User: The target is a GAF domain-containing protein from an unclassified Flavobacterium.

Target sequence: MIKPEKHILEKERLKALESYSILDSLPEEDYQNLTMIASQICETPIAQIVFIEDERQWVKSTIGLGSADTPRDLTFCGHAINDPNNFMIVPDARNDVRFQDNPLVIGQPNIVFYAGVPLKSRQGLPLGTICVIDHKPKILSPIQIKSLKALSEQAMKLLELRLNKQELEESLISL

Starting minibinder: MREKLEMLLEGFDELDLDDPEDQRLVAQSVRAQLGPDLDPEEAAEFFKENGYDFSIEVFEAAQ

In silico complex, binder last:
């Protein structure tokens, strides 16, 4: 098993993540809808929107798996946020040196296929991923990958809107 | 290889393959899922047979 590295701009990344005040927030239907669409487009039983904090992966929305935190060292998404192509696909984790010994692969939930697209701030800092997961090997078509990238952009627009709404509400209270 | 390449053709009519970004997406998708076992000439010929004329350099750059 190969643990994910910290991002090259990790301090800046964490500061950006904190600025959105998203961690440990309540479930929101708009994010759940994007997760459901990702699952349907990629034909996978599992999809998630997650954020990578310093030591943990936190689940904002999920289909097919629970929402419990995962230690960052065990995550696929911890690798995905460092991917130079801005998406990471693992067609079969059992044949990937990074993951073949991973507890999430050799034990429950028995991950086999993973694809994840980073959720990037306007400054290009990766905060987390939208990802799809399957228990059997899979190949995604370019249009499925393009669709997942479009969903990642929509997730970031939701995050920006959420922050703007909070800032407006705070301003109105101050009047 | 060819079977995996056929799986990648799904949904190509939804792409704008005159757009360099969509061409790069195709090349990156092939590289990410087929890896160093990719033969750039075989990939370029496969797509040409299916009506998509990518230069071999698109697939070579993906390696």
């Amino acid at each position: 098993m190969i643990k994910p590295e910290k991002h090259i701009l990790e301090k800046e990344r964490l500061k950006a993540l904190e600025s959105y005040s998203i961690l440990d927030s309540l479930p929101e239907e708009d994010y759940q809808n994007l997760t459901m669409i990702a699952s349907q487009i990629c034909e996978t039983p599992i999809a998630q929107i997650v954020f990578i904090e310093d030591e943990r992966q936190w689940v904002k929305s999920t289909i097919g798996l629970g929402s419990a935190d995962t230690p960052r060292d065990l995550t696929f998404c911890g690798h995905a946020i460092n991917d130079p192509n801005n998406f990471m696909i693992v067609p079969d984790a059992r044949n990937d040196v990074r993951f073949q010994d991973n507890p999430l692969v050799i034990g429950q939930p028995n991950i086999v296929f993973y694809a994840g697209v980073p959720l990037k701030s306007r400054q290009g800092l990766p905060l987390g991923t939208i990802c799809v997961i399957d228990h059997k090997p899979k190949i995604l078509s370019p249009i499925q990958i393009k669709s997942l990238k479009a969903l990642s952009e929509q997730a970031m627009k939701l995050l920006e809107l959420r922050l703007n709404k909070q800032e407006l509400e705070e301003s109105l209270i101050s009047l | 290889m060819r079977e995996k390449l056929e799986m990648l053709l799904e949904g190509f009519d939804e792409l704008d393959l005159d757009d360099p970004e969509d061409q790069r997406l195709v090349a990156q998708s092939v590289r990410a899922q087929l890896g160093p076992d990719l033969d750039p000439e075989e990939a370029a010929e496969f797509f040409k047979e299916n009506g998509y004329d990518f230069s071999i350099e698109v697939f070579e750059a993906a390696q």

Reply: Every structure and binding effect here is a computed prediction, not a measurement.

User: The first mutant combines Glu14Asp and Leu25Ala. The binder's loop residue Glu14 touches target Ile143, while Leu25 in helix 2 meets target Pro142, Ile145 and Lys146. Is it a worse binder?

Reply: Yes, it is predicted to bind worse, so the starting design remains the template for further swaps. No reliable pose emerges. Alanine probably gives up useful nonpolar contact, though either swap could be responsible.

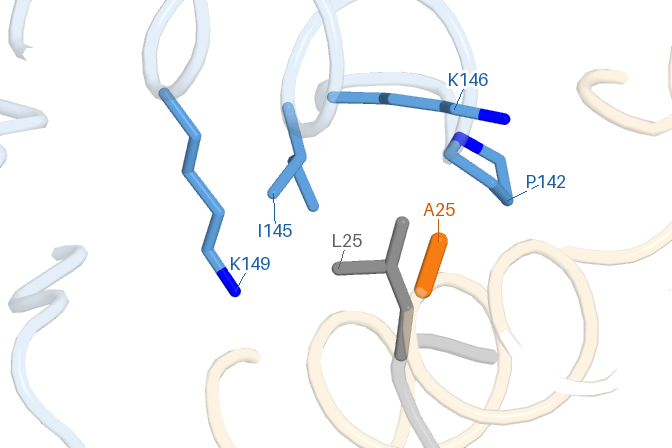
Leu25Ala near target Pro142, Ile145 and Lys146, with the old side chain gray, the new one orange and target residues blue. Here and below, any dashes link polar atoms that lie close in one sampled model; the discussion ignores those that don't recur across predictions.

User: Leu8 in helix 1 rests against target Ile139 and Pro142. Identify the impact of Leu8Lys on binding strength.

Reply: Predicted strength decreases, and the template stays. The binder's placement is uncertain, but a charge plausibly suits these nonpolar neighbors poorly.

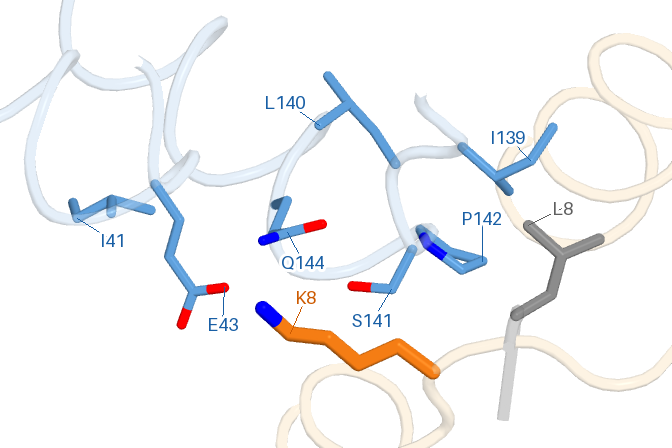
Leu8Lys overlaid on the earlier pose, near target Ile139 and Pro142.

User: Met7, also in helix 1, touches target Ile139. Is Met7Gln likely to be harmful?

Reply: No, it is predicted to be neutral, and the template keeps methionine. Glutamine still reaches Ile139, suggesting that a similarly long side chain can serve.

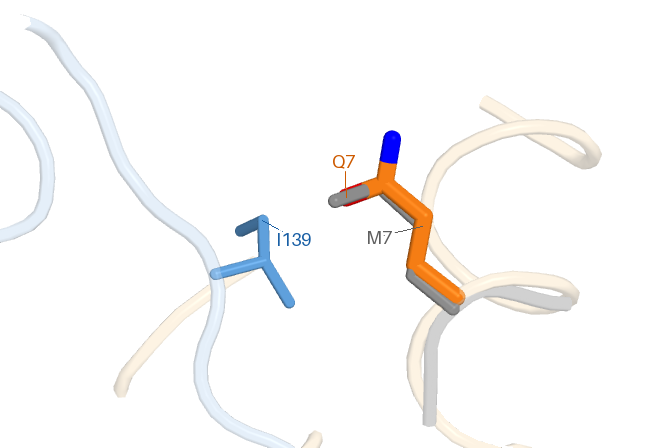
Met7Gln beside target Ile139.

User: Ala32 in helix 2 only grazes target Phe87 and Ile89. What does Ala32Gln do to the strength of the complex?

Reply: It strengthens the modeled complex, and this mutant becomes the template. Gln32 lies against target Phe87 and hydrogen bonds to the backbone of Phe87 and Ile89. Its longer amide side chain apparently reaches polar groups that alanine cannot use.

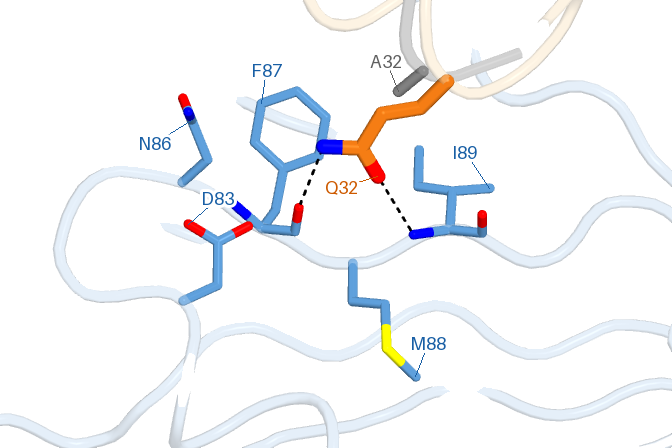
Ala32Gln beside target Phe87, Met88 and Ile89.

User: Glu14 touches target Ile143, and Asp22 in helix 2 forms a salt bridge with target Lys146. If the template acquires Glu14Asp and Asp22Ser, which way does binding move?

Reply: Sharply downward, the prediction says, so neither is kept. There is no dependable pose. Losing the charge that pairs with Lys146 is a likely cause, but the shorter residue 14 may contribute.

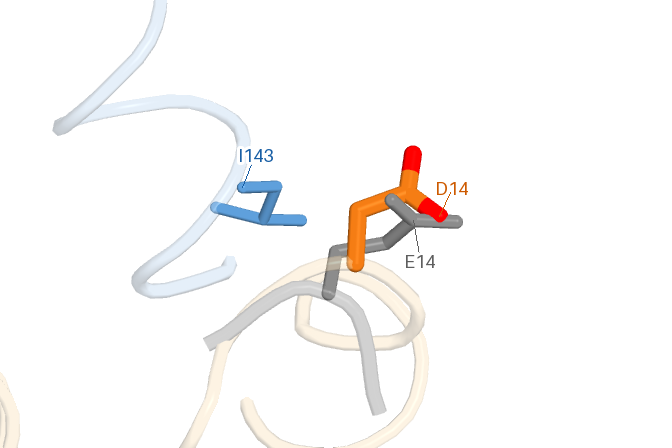
Glu14Asp overlaid on the earlier pose, beside target Ile143.

User: Ser29 in helix 2 lightly brushes target Phe87, Pro142 and Ile145. Evaluate Ser29Thr against the template.

Reply: It is expected to outperform the template and replaces it. Thr29 settles against target Pro142, its extra methyl group probably filling a small gap.

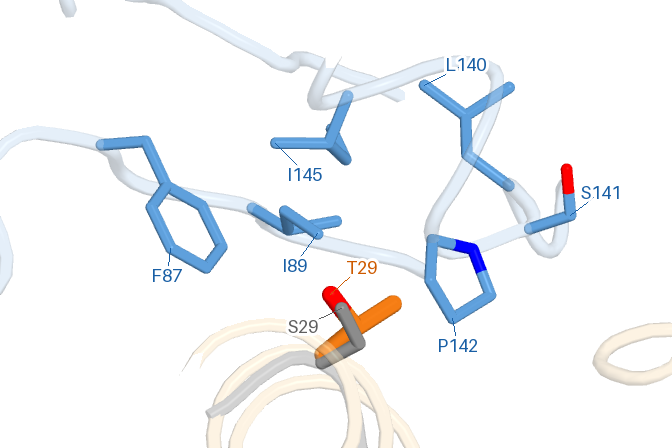
Ser29Thr near target Phe87, Pro142 and Ile145.

User: Asp22 pairs with target Lys146. Is the binder worse after Asp22Thr alone?

Reply: Yes, predicted binding is far worse, and aspartate stays. The mutant cannot be placed reliably. Threonine, like serine, is uncharged, which supports the inference that the salt bridge matters.

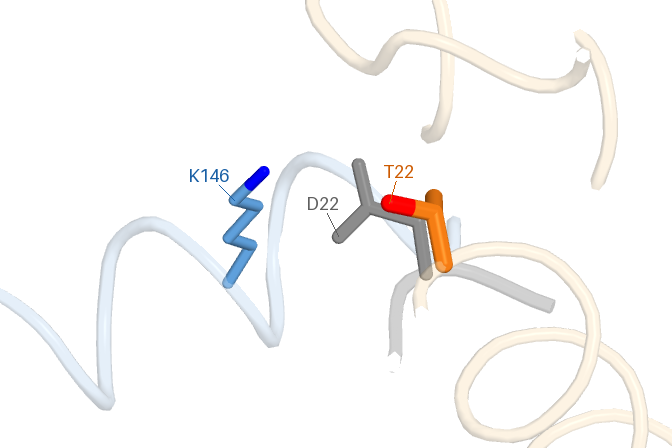
Asp22Thr overlaid on the earlier pose, beside target Lys146.

User: Glu14 contacts target Ile143, and Leu25 now sits among target Phe87, Pro142, Ile145 and Lys146. Identify the impact of Glu14Met with Leu25Phe.

Reply: Computed binding strength decreases greatly, and both swaps are dropped. The new residues keep the same partners, so the contacts do not explain the loss. The rigid aromatic ring may fit less well than leucine, but its effect is not isolated.

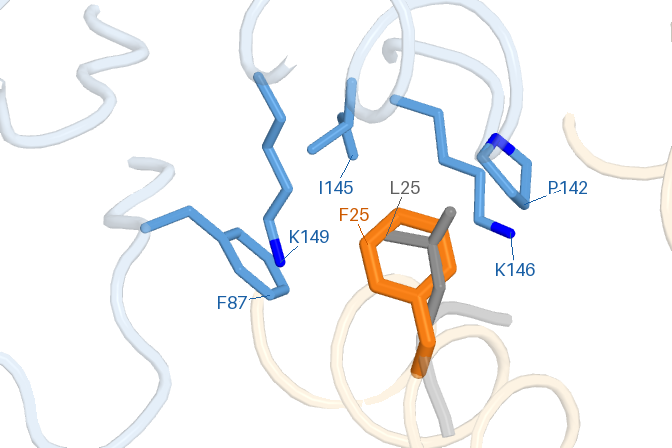
Leu25Phe among target Phe87, Pro142, Ile145 and Lys146.

User: Leu8 meets target Ile139 and Pro142, and Leu25 occupies that same patch around target Ile145. Is Leu8Val with Leu25Phe likely to be harmful?

Reply: Yes, it is predicted to be very harmful, leaving the template unchanged. No trustworthy pose results. Phenylalanine is common to both of these losses and so is suspect, although valine may also be too short at position 8.

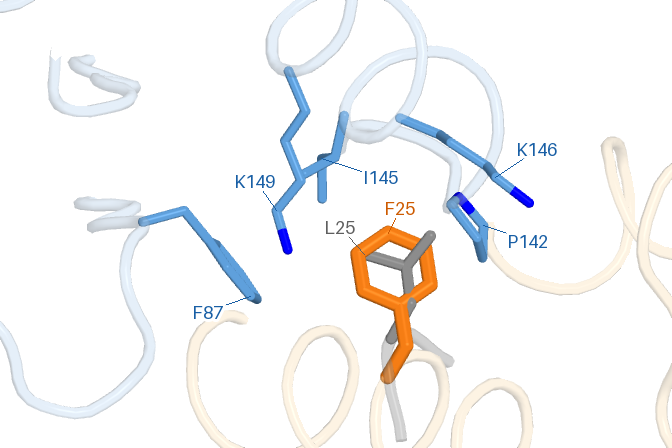
Leu25Phe with target Phe87, Pro142, Ile145 and Lys146.

User: Glu14 leans on target Ile143. What does Glu14Gly do to the complex?

Reply: It weakens the modeled complex and is not kept. Gly14 hardly reaches Ile143. Removing the side chain probably costs packing and may loosen the loop.

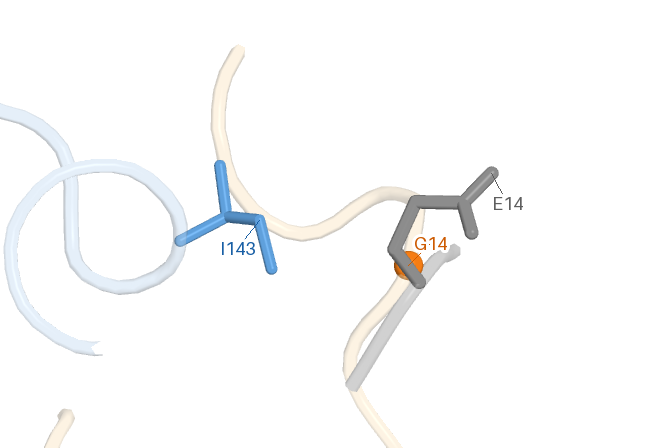
Glu14Gly beside target Ile143.

User: Suppose that same glutamate against target Ile143 undergoes Glu14Leu instead. Which direction does binding move?

Reply: Upward, by prediction, and Leu14 joins the template. It retains the Ile143 contact, and a hydrophobic side chain plausibly suits isoleucine better than a charged one. Elsewhere, binder Gln32 gains contact with target Ile89, while binder Gln33 trades packing against target Pro91 and Leu140 for a hydrogen bond to the target's Lys138 backbone.

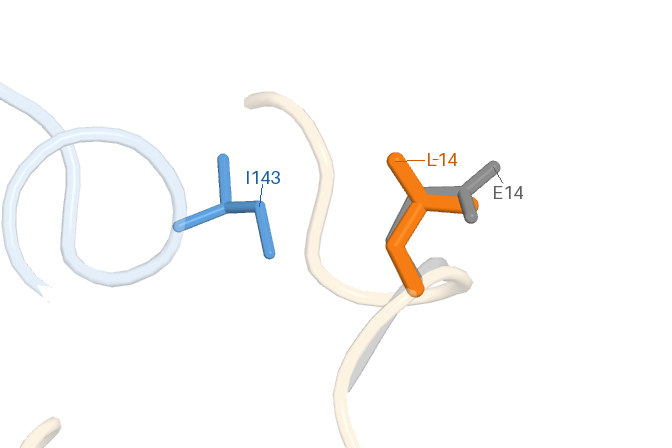
Glu14Leu beside target Ile143.

User: Gly11, in the binder's loop, scarcely contacts target Ile143. Evaluate Gly11Ala.

Reply: It is expected to underperform the template by a wide margin, so glycine stays. With no reliable pose, contacts offer no explanation. The loop may need a backbone shape or tight clearance that only glycine allows.

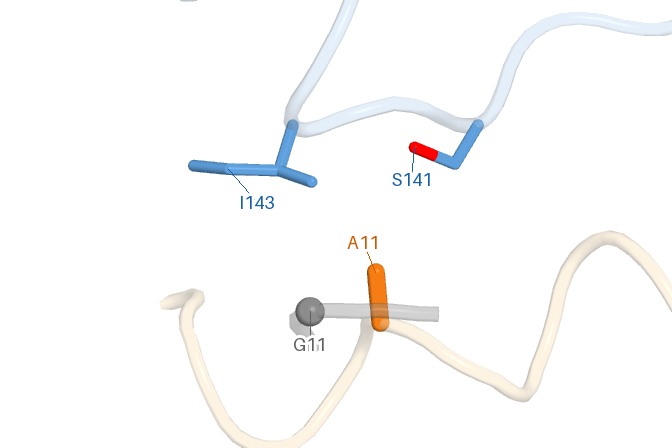
Gly11Ala near target Ser141 and Ile143.

User: Leu8 touches target Ile139 and Pro142, while Ala44 in helix 3 has no consistent target contact. Is the binder worse after Leu8Ile and Ala44Val?

Reply: No, it is predicted to bind better, and both swaps carry forward. Ile8 keeps the same partners, and Val44 still has no steady one. Binder Leu15 gains target Pro142, and Gln33 regains target Pro91 and Leu140 while losing its bond to Lys138. Also gone are Gln32's packing against target Ile89 and binder Glu10's backbone hydrogen bond with target Ser141. The binder may seat a little differently, but neither swap can take sole credit.

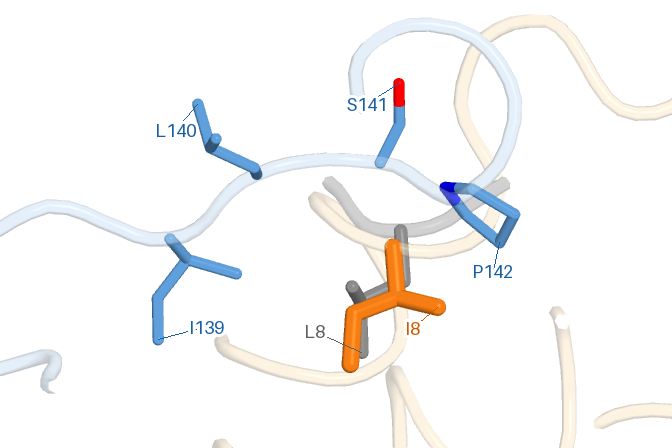
Leu8Ile near target Ile139 and Pro142.

User: Asp39 lies in a binder loop without lasting target contact. Identify the impact of Asp39Thr.

Reply: Predicted binding strength increases, making this the template. Thr39 makes no lasting contact either. Binder Gln32 picks up packing against target Phe87 again, and Gln33 loses it against target Leu140, but these shifts do not clearly explain the gain.

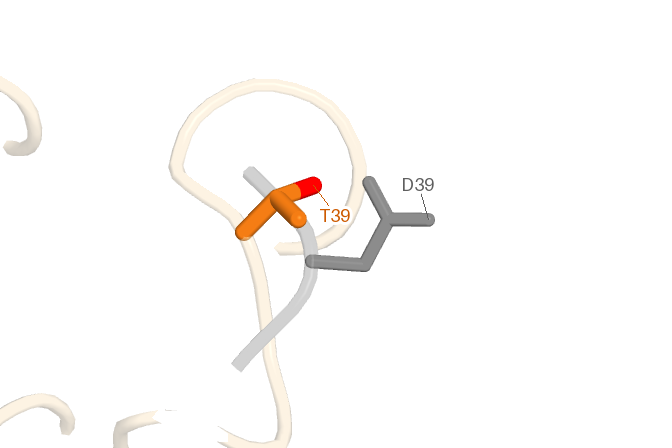
Asp39Thr, with no target residue close enough to be drawn.

User: Loop residue Leu15 covers target Pro142 and Ile143. Gln28 in helix 2 touches target Asn85 and Phe87, hydrogen bonding to Asn85. Is Leu15Lys with Gln28Met likely to be harmful?

Reply: Yes, severely so in the prediction, and the template stands. Lys15 has no stable contact, and neighboring Leu14 loses target Ile143. Met28 keeps both partners but lacks the hydrogen bond, while Gln32 gains target Met88. Either the lost hydrophobic loop contacts or the missing bond could account for the drop.

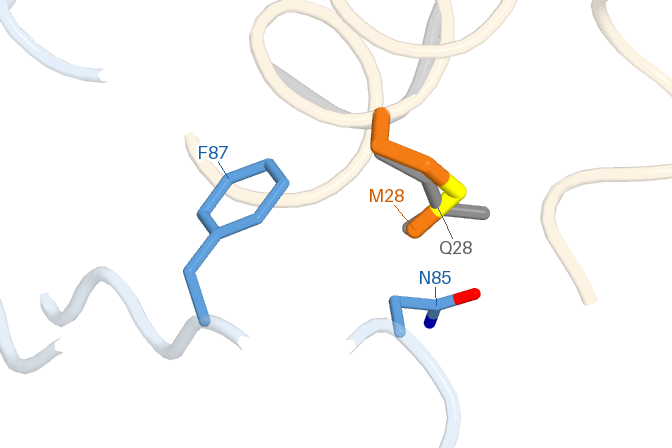
Gln28Met beside target Asn85 and Phe87.

User: Gln33 in helix 2 contacts target Ile89, Pro91 and Ile139 and hydrogen bonds to the Leu140 backbone. What does Gln33Ser do to the complex?

Reply: Nothing notable is predicted, so glutamine stays. Ser33 only skims Ile89, Pro91 and Ile139, while binder Gln32 gains packing against target Ile89. That may compensate, or Gln33 may contribute less than its contacts suggest.

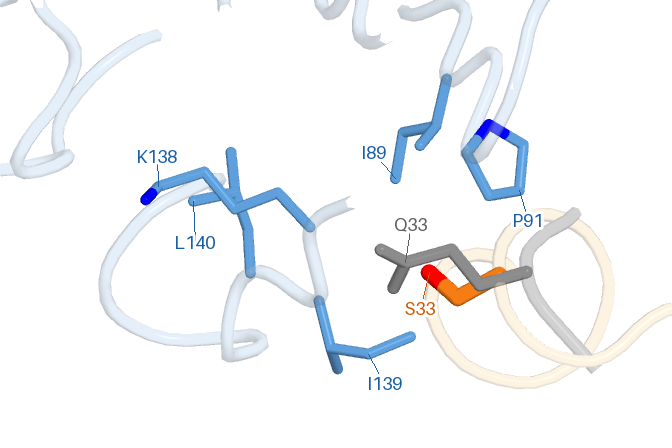
Gln33Ser near target Ile89, Pro91, Ile139 and Leu140.

User: Loop residue Glu10 now just brushes target Ser141 and Ile143. If the template acquires Glu10Val, where does binding move?

Reply: Probably nowhere; the prediction stays flat and the template is unchanged. Val10 makes the same faint contacts, suggesting that this side chain matters little.

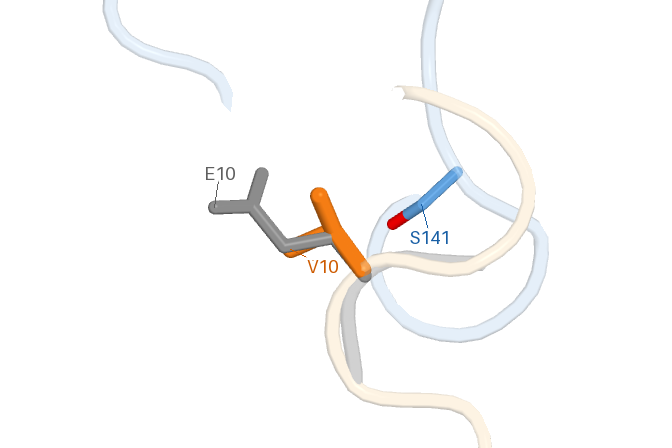
Glu10Val beside target Ser141.

User: Leu25 nestles among target Phe87, Pro142, Ile145 and Lys146. Evaluate Leu25Asn.

Reply: It is expected to fall far short of the template and is discarded. Asn25 leaves those partners to touch and hydrogen bond with target Lys149, and binder Gln28 loses its bond to target Asn85. A new polar contact apparently cannot replace leucine's hydrophobic fit.

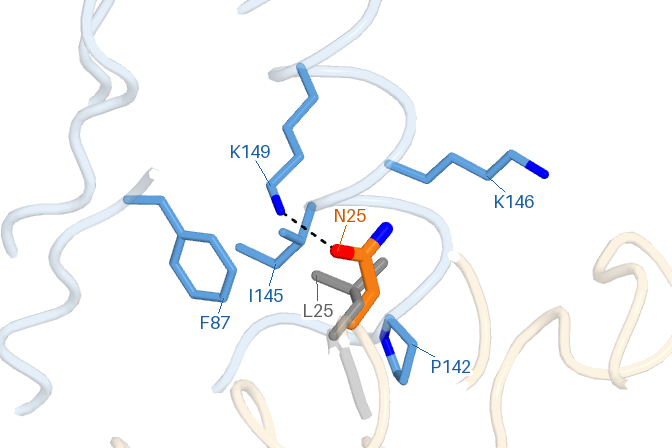
Leu25Asn near target Phe87, Pro142, Ile145, Lys146 and Lys149.

User: Ile8 contacts target Ile139 and Pro142, and Asp22 lies against target Lys146 in a salt bridge. Is the binder worse after Ile8Leu and Asp22Pro?

Reply: Yes, predicted binding is far worse, and neither swap is kept. No convincing pose emerges. Leucine served at position 8 in earlier templates, so proline is the likelier cause: it removes the charge and may distort the backbone.

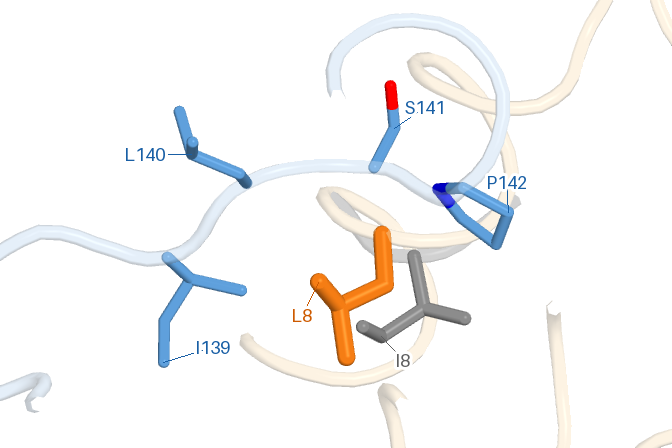
Ile8Leu overlaid on the earlier pose, near target Ile139 and Pro142.

User: Which design is best overall?

Reply: The template carrying Leu8Ile, Glu14Leu, Ser29Thr, Ala32Gln, Asp39Thr and Ala44Val. It is predicted to bind far better than the start, with a confidently modeled interface.

Final sequence: MREKLEMILEGFDLLDLDDPEDQRLVAQTVRQQLGPDLTPEEAVEFFKENGYDFSIEVFEAAQ

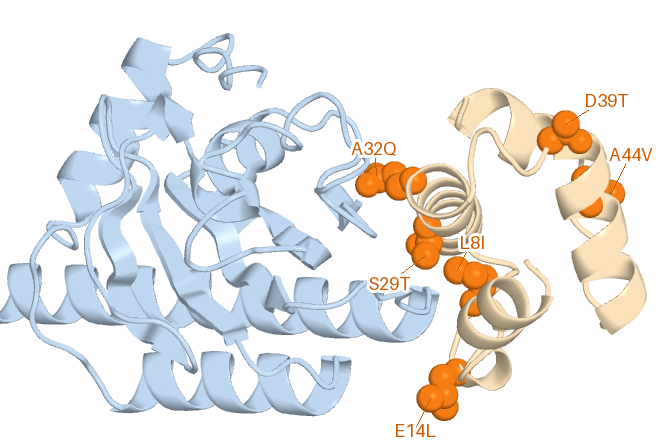
The final complex, with the target pale blue, the binder pale orange and side chains that differ from the start as orange spheres.

User: What does this target want from a binder?

Reply: The predictions favor aliphatic side chains over the target's Ile139, Pro142, Ile143 and Ile145, supplied by binder Ile8, Leu14, Leu15 and Leu25. Binder Phe12, Val26 and Thr29 help surround target Pro142. Around that patch, they favor specific polar partners: Asp22 for target Lys146, Gln32 for the target backbone at Phe87 and Ile89, and possibly Gln28 for target Asn85. Gly11 and Thr39 are also preferred, perhaps indirectly, while binder positions 7, 10 and 33 each tolerate the one swap tried.

They argue against lysine at binder position 8, alanine at 11, glycine at 14, losing the negative charge at 22 and asparagine at 25. Shrinking or enlarging Leu25 and charging position 15 also look unfavorable, though that evidence comes only from paired swaps.